A lone histidine stands out among the mostly nonpolar and positively charged side chains that line a helical site on the target, a bacterial DUF2267 domain-containing protein.

Target sequence: MSTLKDILSASETRKQVIADCERIIEEEVASKGLMGIPVKAAYAVVKAVKPGFIPEVIDALLDDFAERLDPMFQAALARNEPVSAYMNARAGEAAEALLGITDQRAQKAKNQVVKAAYEKLRPMAKKHTEAAIPRVSRMIAKYASAAGIPTR

The starting design is a minibinder of 65 residues in three helices: NEEEEEEEEEEEIRRLTRTSGKGSQKAIAQKVSKYAFRNYDEVDEDDRLFYYFFFLFLLIGFSSQ

This is the structural model for those sequences.
């Protein structure tokens, strides 16, 4: 029984997954100029980003994210439901699982100002993550299919 | 000068997080992003990883609005 981590982190697949994730993020960031994102907030993001930053962040997060989503992935397979449809119907559950990683990091963080802001912004972060689940689940279904796992 | 600006940013964020958050979430996100990455190279490793996780979720979310 292949786990989602095994599928996404296989040595010949992992680089492709990271590239796909980066492409999705870059396309979404590029589209924000059309949505009127405040220039100063976008500027702060750009100044923090260095060449290779986004792939590096994805590389650091991928295994943990895959582990957090694996129970839902396995449940979809056990029920013979298409993975993307199953996850999209449960986007709130999926988003909460992913935010659990950030919750753990917030407990370790020393900066109380940023921790307080995170607590205030967490509801917004969850809504935003829920909205991203269709793209995430489509990517998962793509790689599961490529690995020979039927998504009927 | 920079120390004074940083303290003012901290106080503003604390004030926004204490008050009711009906329109303030966007303001908090903008101000905390500026504050959090102000001295990126000097940020503790655990705090930096936390910022990356948190910031990634904010970036993803902007596409859904």
């Amino acid at each position: 029984m292949s786990t989602l981590k095994d599928i996404l982190s296989a040595s010949e697949t992992r680089k492709q997954v990271i590239a796909d994730c980066e492409r999705i993020i870059e396309e979404e960031v590029a589209s924000k100029g059309l949505m009127g994102i405040p220039v100063k907030a976008a500027y702060a993001v750009v100044k923090a980003v260095k060449p290779g930053f986004i792939p590096e962040v994805i590389d650091a997060l991928l295994d943990d994210f895959a582990e957090r989503l694996d129970p839902m992935f396995q449940a979809a397979l056990a029920r013979n439901e298409p993975v993307s449809a199953y996850m999209n119907a449960r986007a709130g559950e999926a988003a909460e699982a992913l935010l659990g990683i950030t919750d753990q990091r917030a407990q370790k963080a020393k900066n109380q100002v940023v921790k307080a802001a995170y607590e205030k912004l967490r509801p917004m972060a969850k809504k935003h993550t829920e909205a991203a689940i269709p793209r995430v689940s489509r990517m998962i279904a793509k790689y599961a299919s490529a690995a020979g796992i039927p998504t009927r | 000068n920079e120390e004074e600006e940083e303290e003012e940013e901290e106080e503003e964020i604390r004030r926004l997080t204490r008050t009711s958050g009906k329109g303030s979430q966007k303001a908090i996100a903008q101000k905390v992003s500026k504050y959090a990455f102000r001295n990126y190279d000097e940020v503790d490793e655990d705090d930096r990883l936390f910022y990356y996780f948190f910031f990634l979720f904010l970036l993803i979310g902007f596409s859904s609005q």

All structures and binding effects here are model predictions, and experiments might show something different. Each design is made from, and compared with, the best one so far, called the reference.

What happens when Y52H and G61H put histidines into the binder's third helix and the tail after it? The pair is computed to be unfavorable. In the reference, binder Tyr52 rests against target Phe53 and Val57, while binder Gly61 only grazes target His128. The smaller, more polar histidine may cover the nonpolar patch less well than tyrosine, but the design has no reliable modelled placement, and the two effects cannot be separated.

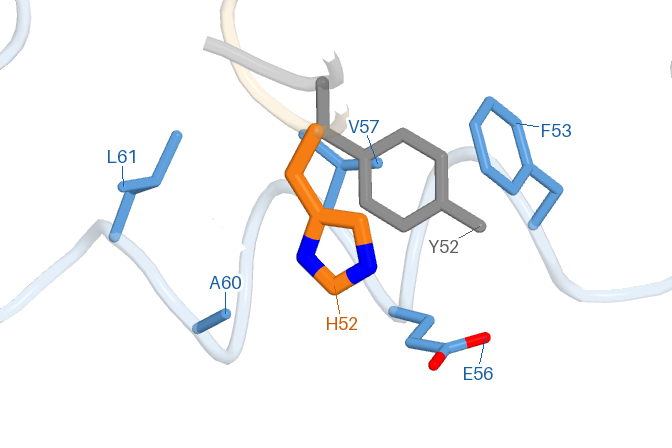
Y52H is shown with the old side chain in gray, the new one in orange, and target residues including Phe53, Val57 and Leu61 in blue. Throughout, dashed lines are the polar contacts of just the one model drawn; some don't hold up in repeat predictions, and the text doesn't count them.

How do L16E, Q25A and F57G fare, one in each helix? They are computed to be strongly unfavorable. Beforehand, binder Leu16 brushes target Lys120, binder Gln25 meets target Leu121 and Met124, and binder Phe57 nestles among target Phe65, Leu98, Leu99, Thr102 and Thr129. Glycine plausibly leaves that pocket empty and loosens the helix, although the new arrangement is uncertain and the other mutations may contribute.

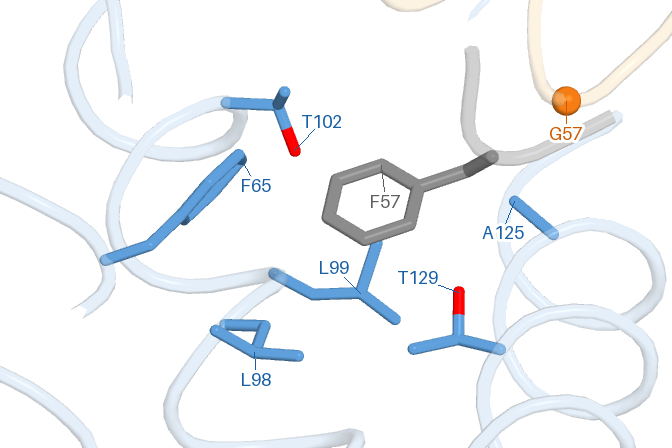
F57G is shown among target Phe65, Leu98, Leu99, Thr102 and Thr129.

What does G61I do by itself? This mutation is computed to be unfavorable. Binder Gly61 lies just past the third helix, in faint contact with target His128, and isoleucine leaves the binder's position unresolved. Since the design with histidine here also loses, the spot may need glycine's small size or flexible backbone.

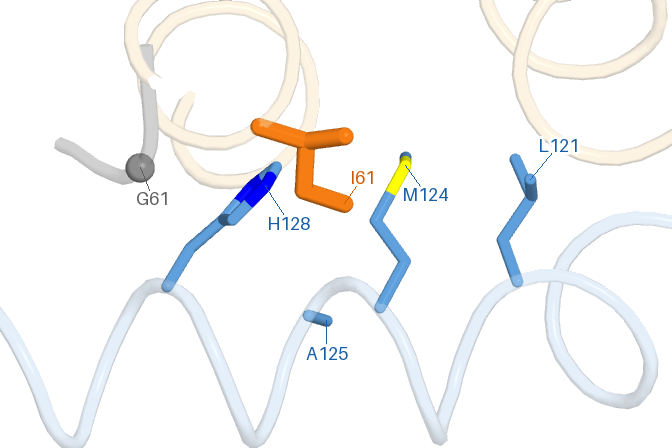
G61I is overlaid on the reference pose near target Leu121, Met124, Ala125 and His128.

What follows from replacing two rings on the third helix with F50N and F54I? The result is computed to be strongly unfavorable. Binder Phe50 is enclosed by target Thr102, Arg105, Ala106, Ala109, Val114, Lys115 and Tyr118, and binder Phe54 lies against target Tyr118 and Leu121. No dependable complex emerges afterward. A small polar asparagine probably fills that enclosure poorly, though the isoleucine may share the blame.

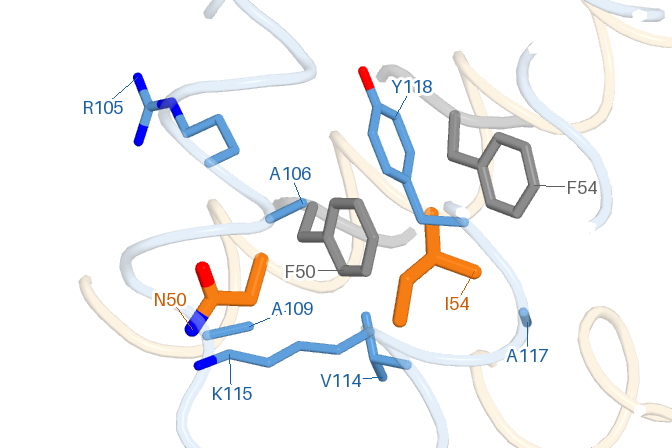
F50N and F54I appear with target Arg105, Ala106, Val114 and Tyr118.

How does the third helix respond to L56R? Arginine is computed to be unfavorable here. Binder Leu56 contacts target Ile25, a pairing of two hydrocarbon side chains. The new contacts cannot be trusted, but burying a charge against this nonpolar surface is a likely cost.

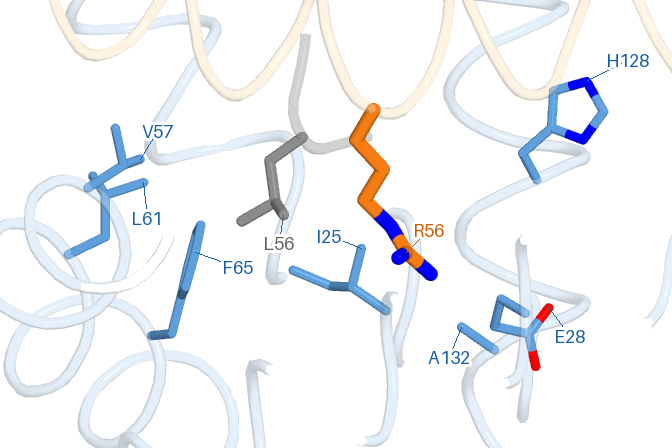
L56R is shown near target Ile25, Glu28, Val57 and Leu61.

What about E10W in the first helix, with K26V and A29V in the second? Together they are computed to be unfavorable. Binder Glu10 leans on target Val113 and binder Ala29 on target Leu121, while binder Lys26 has no lasting partner. The bulkier replacements might crowd those contacts, but without a settled structure the cause stays open.

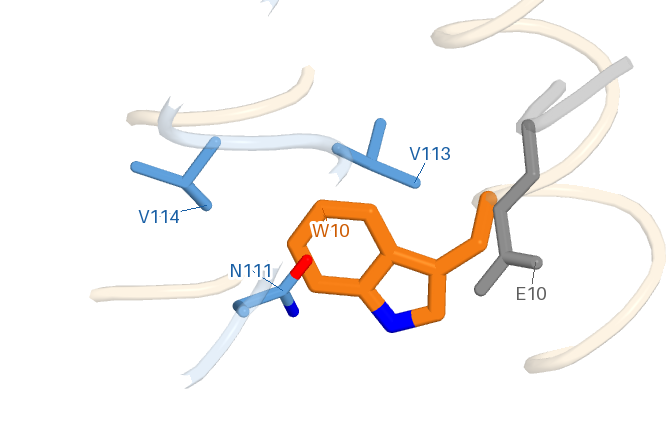
E10W is shown beside target Asn111, Val113 and Val114.

Does exchanging isomers in the second helix, I28L, matter? It is computed to be favorable, and this design becomes the reference. Leucine touches target Ala117, Lys120 and Leu121, just as isoleucine does. Elsewhere, binder Thr17 trades contact with target Ala117 for a backbone hydrogen bond to target Lys120, and binder Phe37 and Tyr40 engage target Lys50. Leucine's greater preference for helices may help seat this segment.

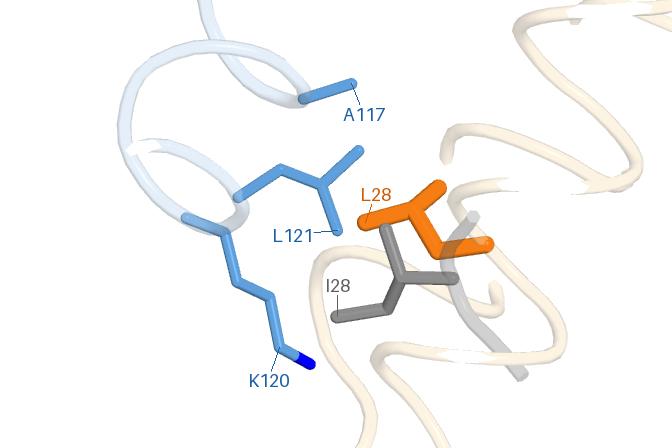
I28L appears against target Ala117, Lys120 and Leu121.

What comes of Y51V in the third helix and S63E in the tail? This design is computed to be strongly unfavorable. Binder Tyr51 hydrogen bonds to target Asn111 and covers target Val114, whereas valine loses the bond and hardly reaches Val114. Binder Ser63 contacts target Glu28 and Val29 and makes a backbone hydrogen bond with target Lys32, while glutamate lies against target Val39 instead. Either loss could matter, as could the reduced packing around binder Phe50.

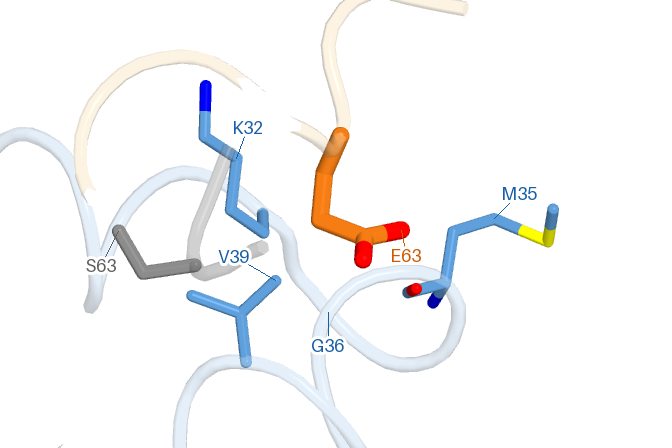
S63E is shown near target Lys32, Met35 and Val39, with the old binder overlaid on the new pose.

How do Q25D in the second helix and L49K and F55I in the third compare with the reference? The combination is computed to be favorable, and all three carry forward. Binder Asp25 retains contact with target Leu121 and adds a salt bridge to target Lys120. Binder Lys49 stays beside target Arg105, now a like charge, but reaches target Ala60 and pairs with target Asp64. Binder Ile55 preserves the contact with target Phe53. The new charge pairs may explain the gain, though neither is tested alone.

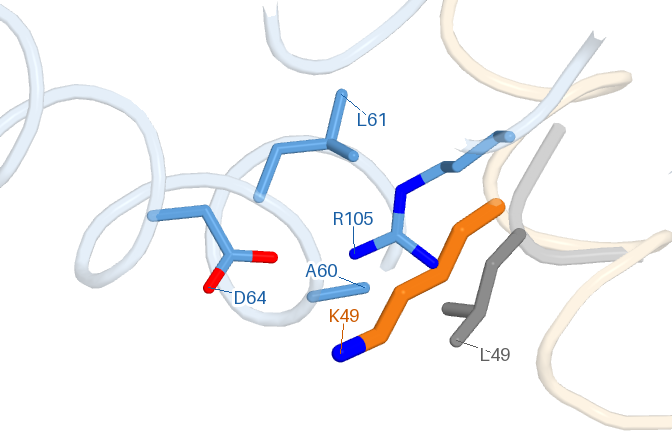
L49K is shown with target Ala60, Leu61, Asp64 and Arg105.

What is the effect of F37A in the second helix? It is computed to be unfavorable. Binder Phe37 spans target Val46, Lys50 and Phe53, while alanine merely skims target Val45. A methyl group seems too short to cover this patch.

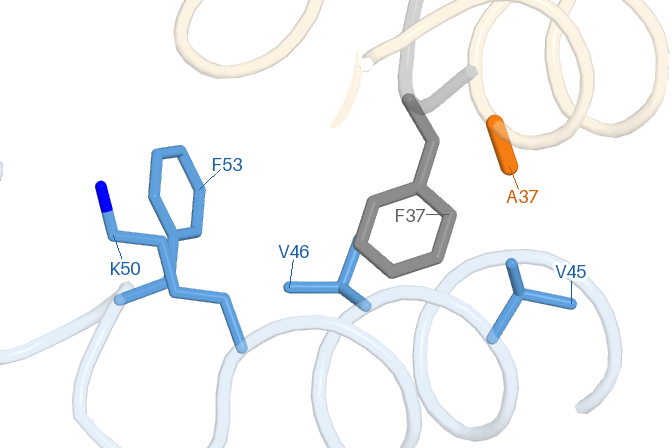
F37A is shown near target Val45, Val46, Lys50 and Phe53.

What if K34I accompanies I55F, which restores the original ring? The pair is computed to be roughly neutral, so the reference stays. Binder position 34, in the second helix, has no persistent target contact with either side chain. Binder Phe55 keeps target Phe53 and adds target Val46, but the wider contact brings this design no clear benefit.

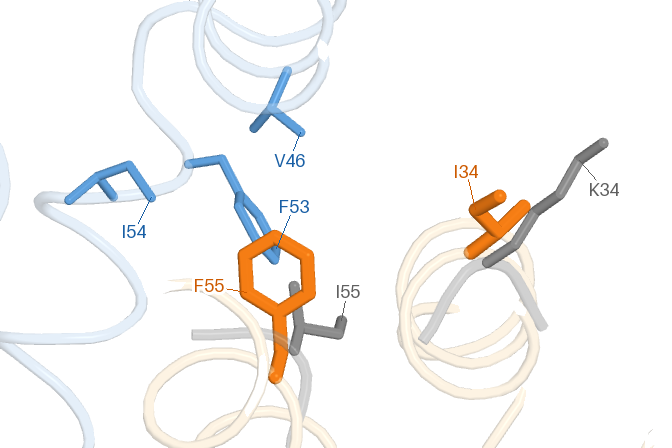
I55F and K34I are shown, with target Val46, Phe53 and Ile54.

How does removing two hydroxyl groups, through Y40F in the second helix and S64A in the tail, turn out? It is computed to be favorable, and both mutations join the reference. Binder Tyr40 touches target Lys50 and Phe53, whereas phenylalanine keeps only the latter, and binder Asp41 now forms a salt bridge with target Lys50. Binder position 64 remains marginal to the interface. Losing the tyrosine hydroxyl may free the lysine for its acidic partner, but neither mutation can be credited separately.

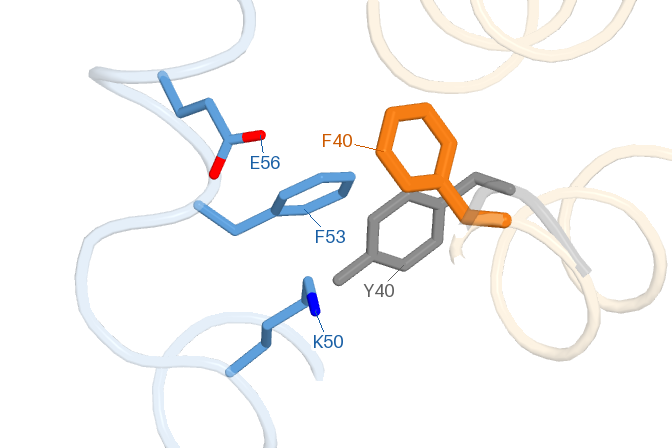
Y40F appears beside target Lys50, Phe53 and Glu56.

Where do Y35Q, D47A and S63V lead? The set is computed to be strongly unfavorable. Binder Tyr35, in the second helix, hydrogen bonds to target Asn111 and touches target Val114. Binder Asp47, in the third, bonds to the backbone of target Lys110 and Asn111, which alanine's side chain cannot do. Binder Ser63 has only glancing contacts. A lost grip on this target loop is a reasonable explanation, though the design cannot be placed with confidence.

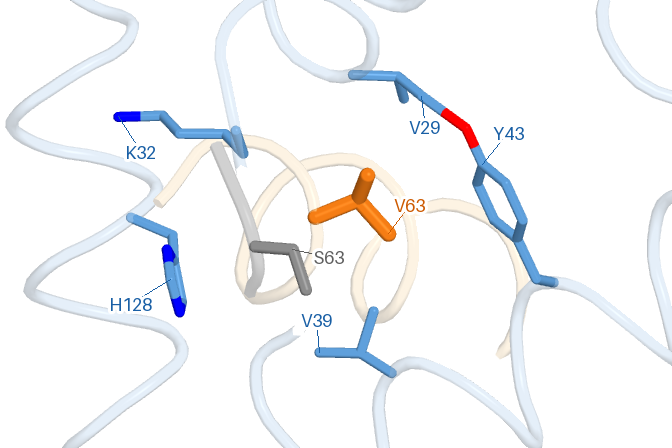
S63V is shown near target Val29, Lys32, Val39 and Tyr43.

What happens when F37A is combined with F57E? The outcome is computed to be unfavorable. Binder Ala37 gives up the ring's packing against target Val46, Val49, Lys50 and Phe53. At binder position 57, contact with target Phe65 gives way to contact with target Leu99 and a hydrogen bond to target Thr102. Because F37A is already costly alone, the glutamate need not be at fault.

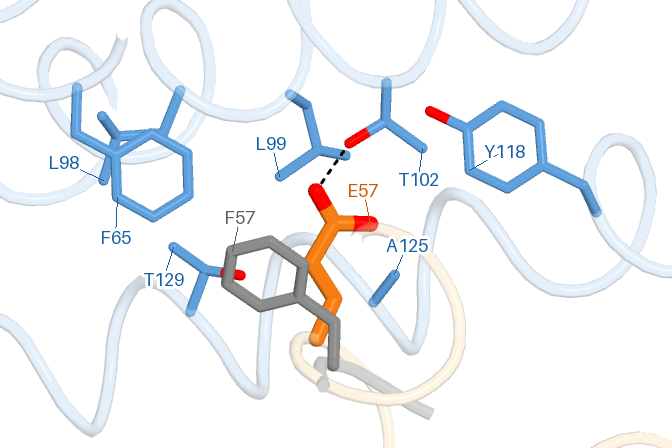
F57E is shown among target Phe65, Leu99, Thr102 and Tyr118.

How does I55F behave alone in the present reference? Here it is computed to be unfavorable. The ring again touches target Val46 as well as Phe53, but binder Asp46 loses its salt bridge to target Lys110, and binder Asp47 its bond to the backbone of target Asn111. The larger side chain may shift the third helix away from that loop. The earlier neutral result involves both K34I and a different reference.

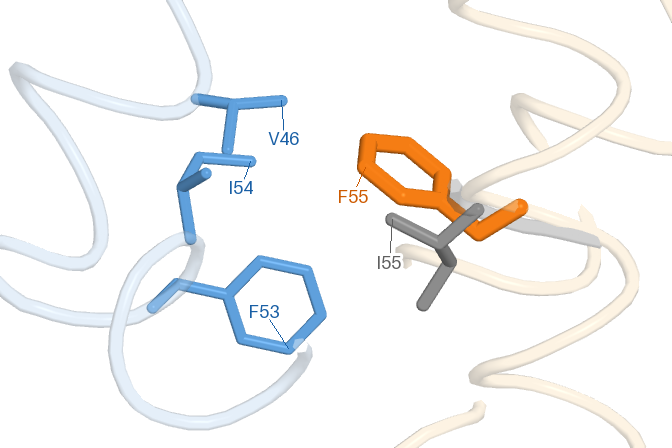
I55F appears with target Val46, Phe53 and Ile54.

And what does F37A alone do to this same reference? It is computed to be strongly unfavorable. Of the ring's contacts with target Val46, Val49, Lys50 and Phe53, only a light touch on Val46 survives, again suggesting that the patch needs a large side chain. The milder loss when F57E is included implies that the glutamate partly compensates in that setting.

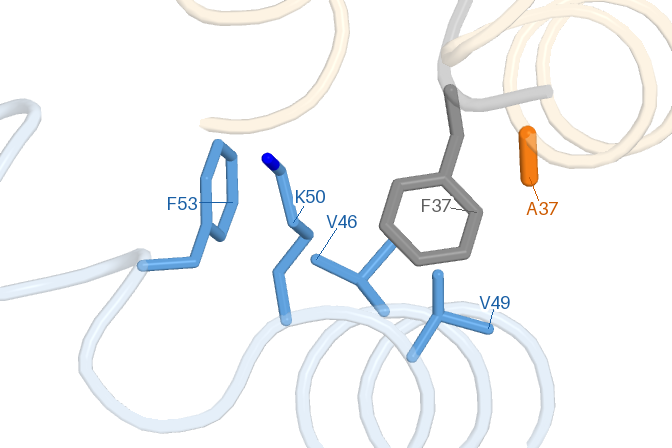
F37A is shown facing target Val46, Val49, Lys50 and Phe53.

What results from L56R and L59I in the third helix, with F62V in the tail? These are computed to be strongly unfavorable. Binder Arg56 keeps target Ile25 but loses leucine's contacts with target Val57 and Leu61. Binder Ile59 settles against target Tyr43 and Val46, where leucine makes little contact, and binder Val62 abandons the ring's contact with target Val39. Arginine probably contributes, given its earlier result alone.

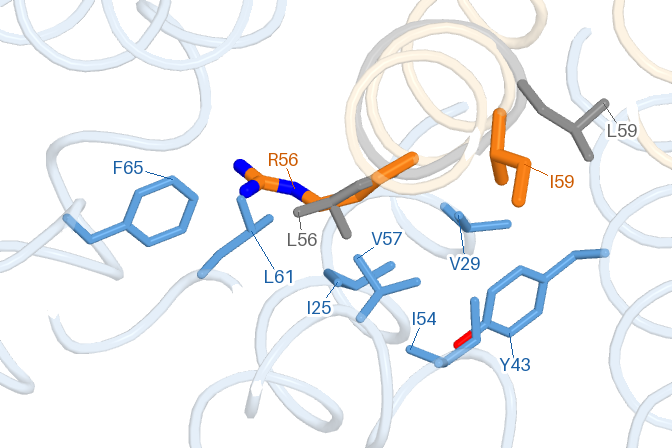
L59I and L56R are shown with target Ile25, Tyr43, Val57 and Leu61.

How does a polar side chain fare at the end of the third helix, with I60T? The mutation is computed to be favorable and is kept. Binder Ile60 only grazes target Ile25 and Val39, whereas threonine sits against target Ile25 and hydrogen bonds to target His128. Binder Phe62 also gains contact with target Leu121 and Ala125. With both a methyl and a hydroxyl group, threonine appears suited to this boundary between nonpolar and polar surface.

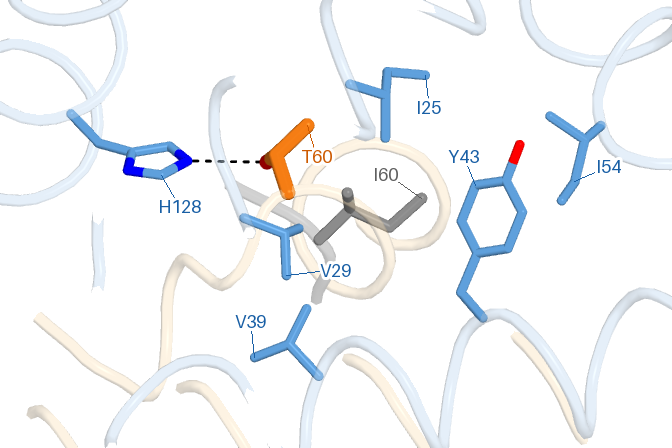
I60T is shown near target Ile25, Val39, Tyr43 and His128.

This design is the best overall. It carries Q25D, I28L, Y40F, L49K, F55I, I60T and S64A, has a confidently modelled interface, and is computed to be far more favorable than the start.

Final sequence: NEEEEEEEEEEEIRRLTRTSGKGSDKALAQKVSKYAFRNFDEVDEDDRKFYYFFILFLLTGFSAQ

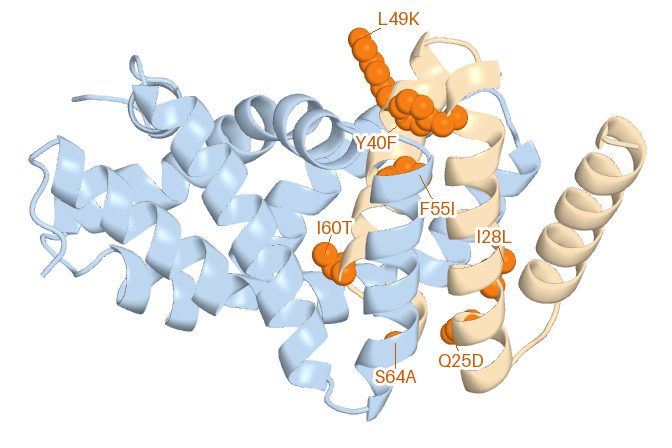
The whole final complex shows the target in pale blue, the binder in pale orange, and side chains that differ from the start as orange spheres.

For this target, the predictions favor a nonpolar core supplied mainly by the binder's third helix. Binder Phe50 and Phe54 lie around target Val114 and Tyr118, and binder Tyr52 and Leu56 cover the surface formed by target Ile25, Val57 and Leu61. From the second helix, they favor leucine at position 28 and a large ring at position 37, over target Val46 and Phe53.

Around that core, they favor matched polar groups: binder Tyr35, Asp47 and Tyr51 at the target's Lys110 and Asn111 loop, binder Asp25 and Asp41 opposite target Lys120 and Lys50, and binder Thr60 beside target His128. Single mutations support the choices at binder positions 28, 37, 55, 56, 60 and 61, while the rest depend on grouped mutations and modelled contacts. The predictions argue against arginine at binder position 56, bulk in place of Gly61, a ring in place of Ile55, and trimming Phe37, the Phe50 and Phe54 pair, or the side chains that hold the target loop.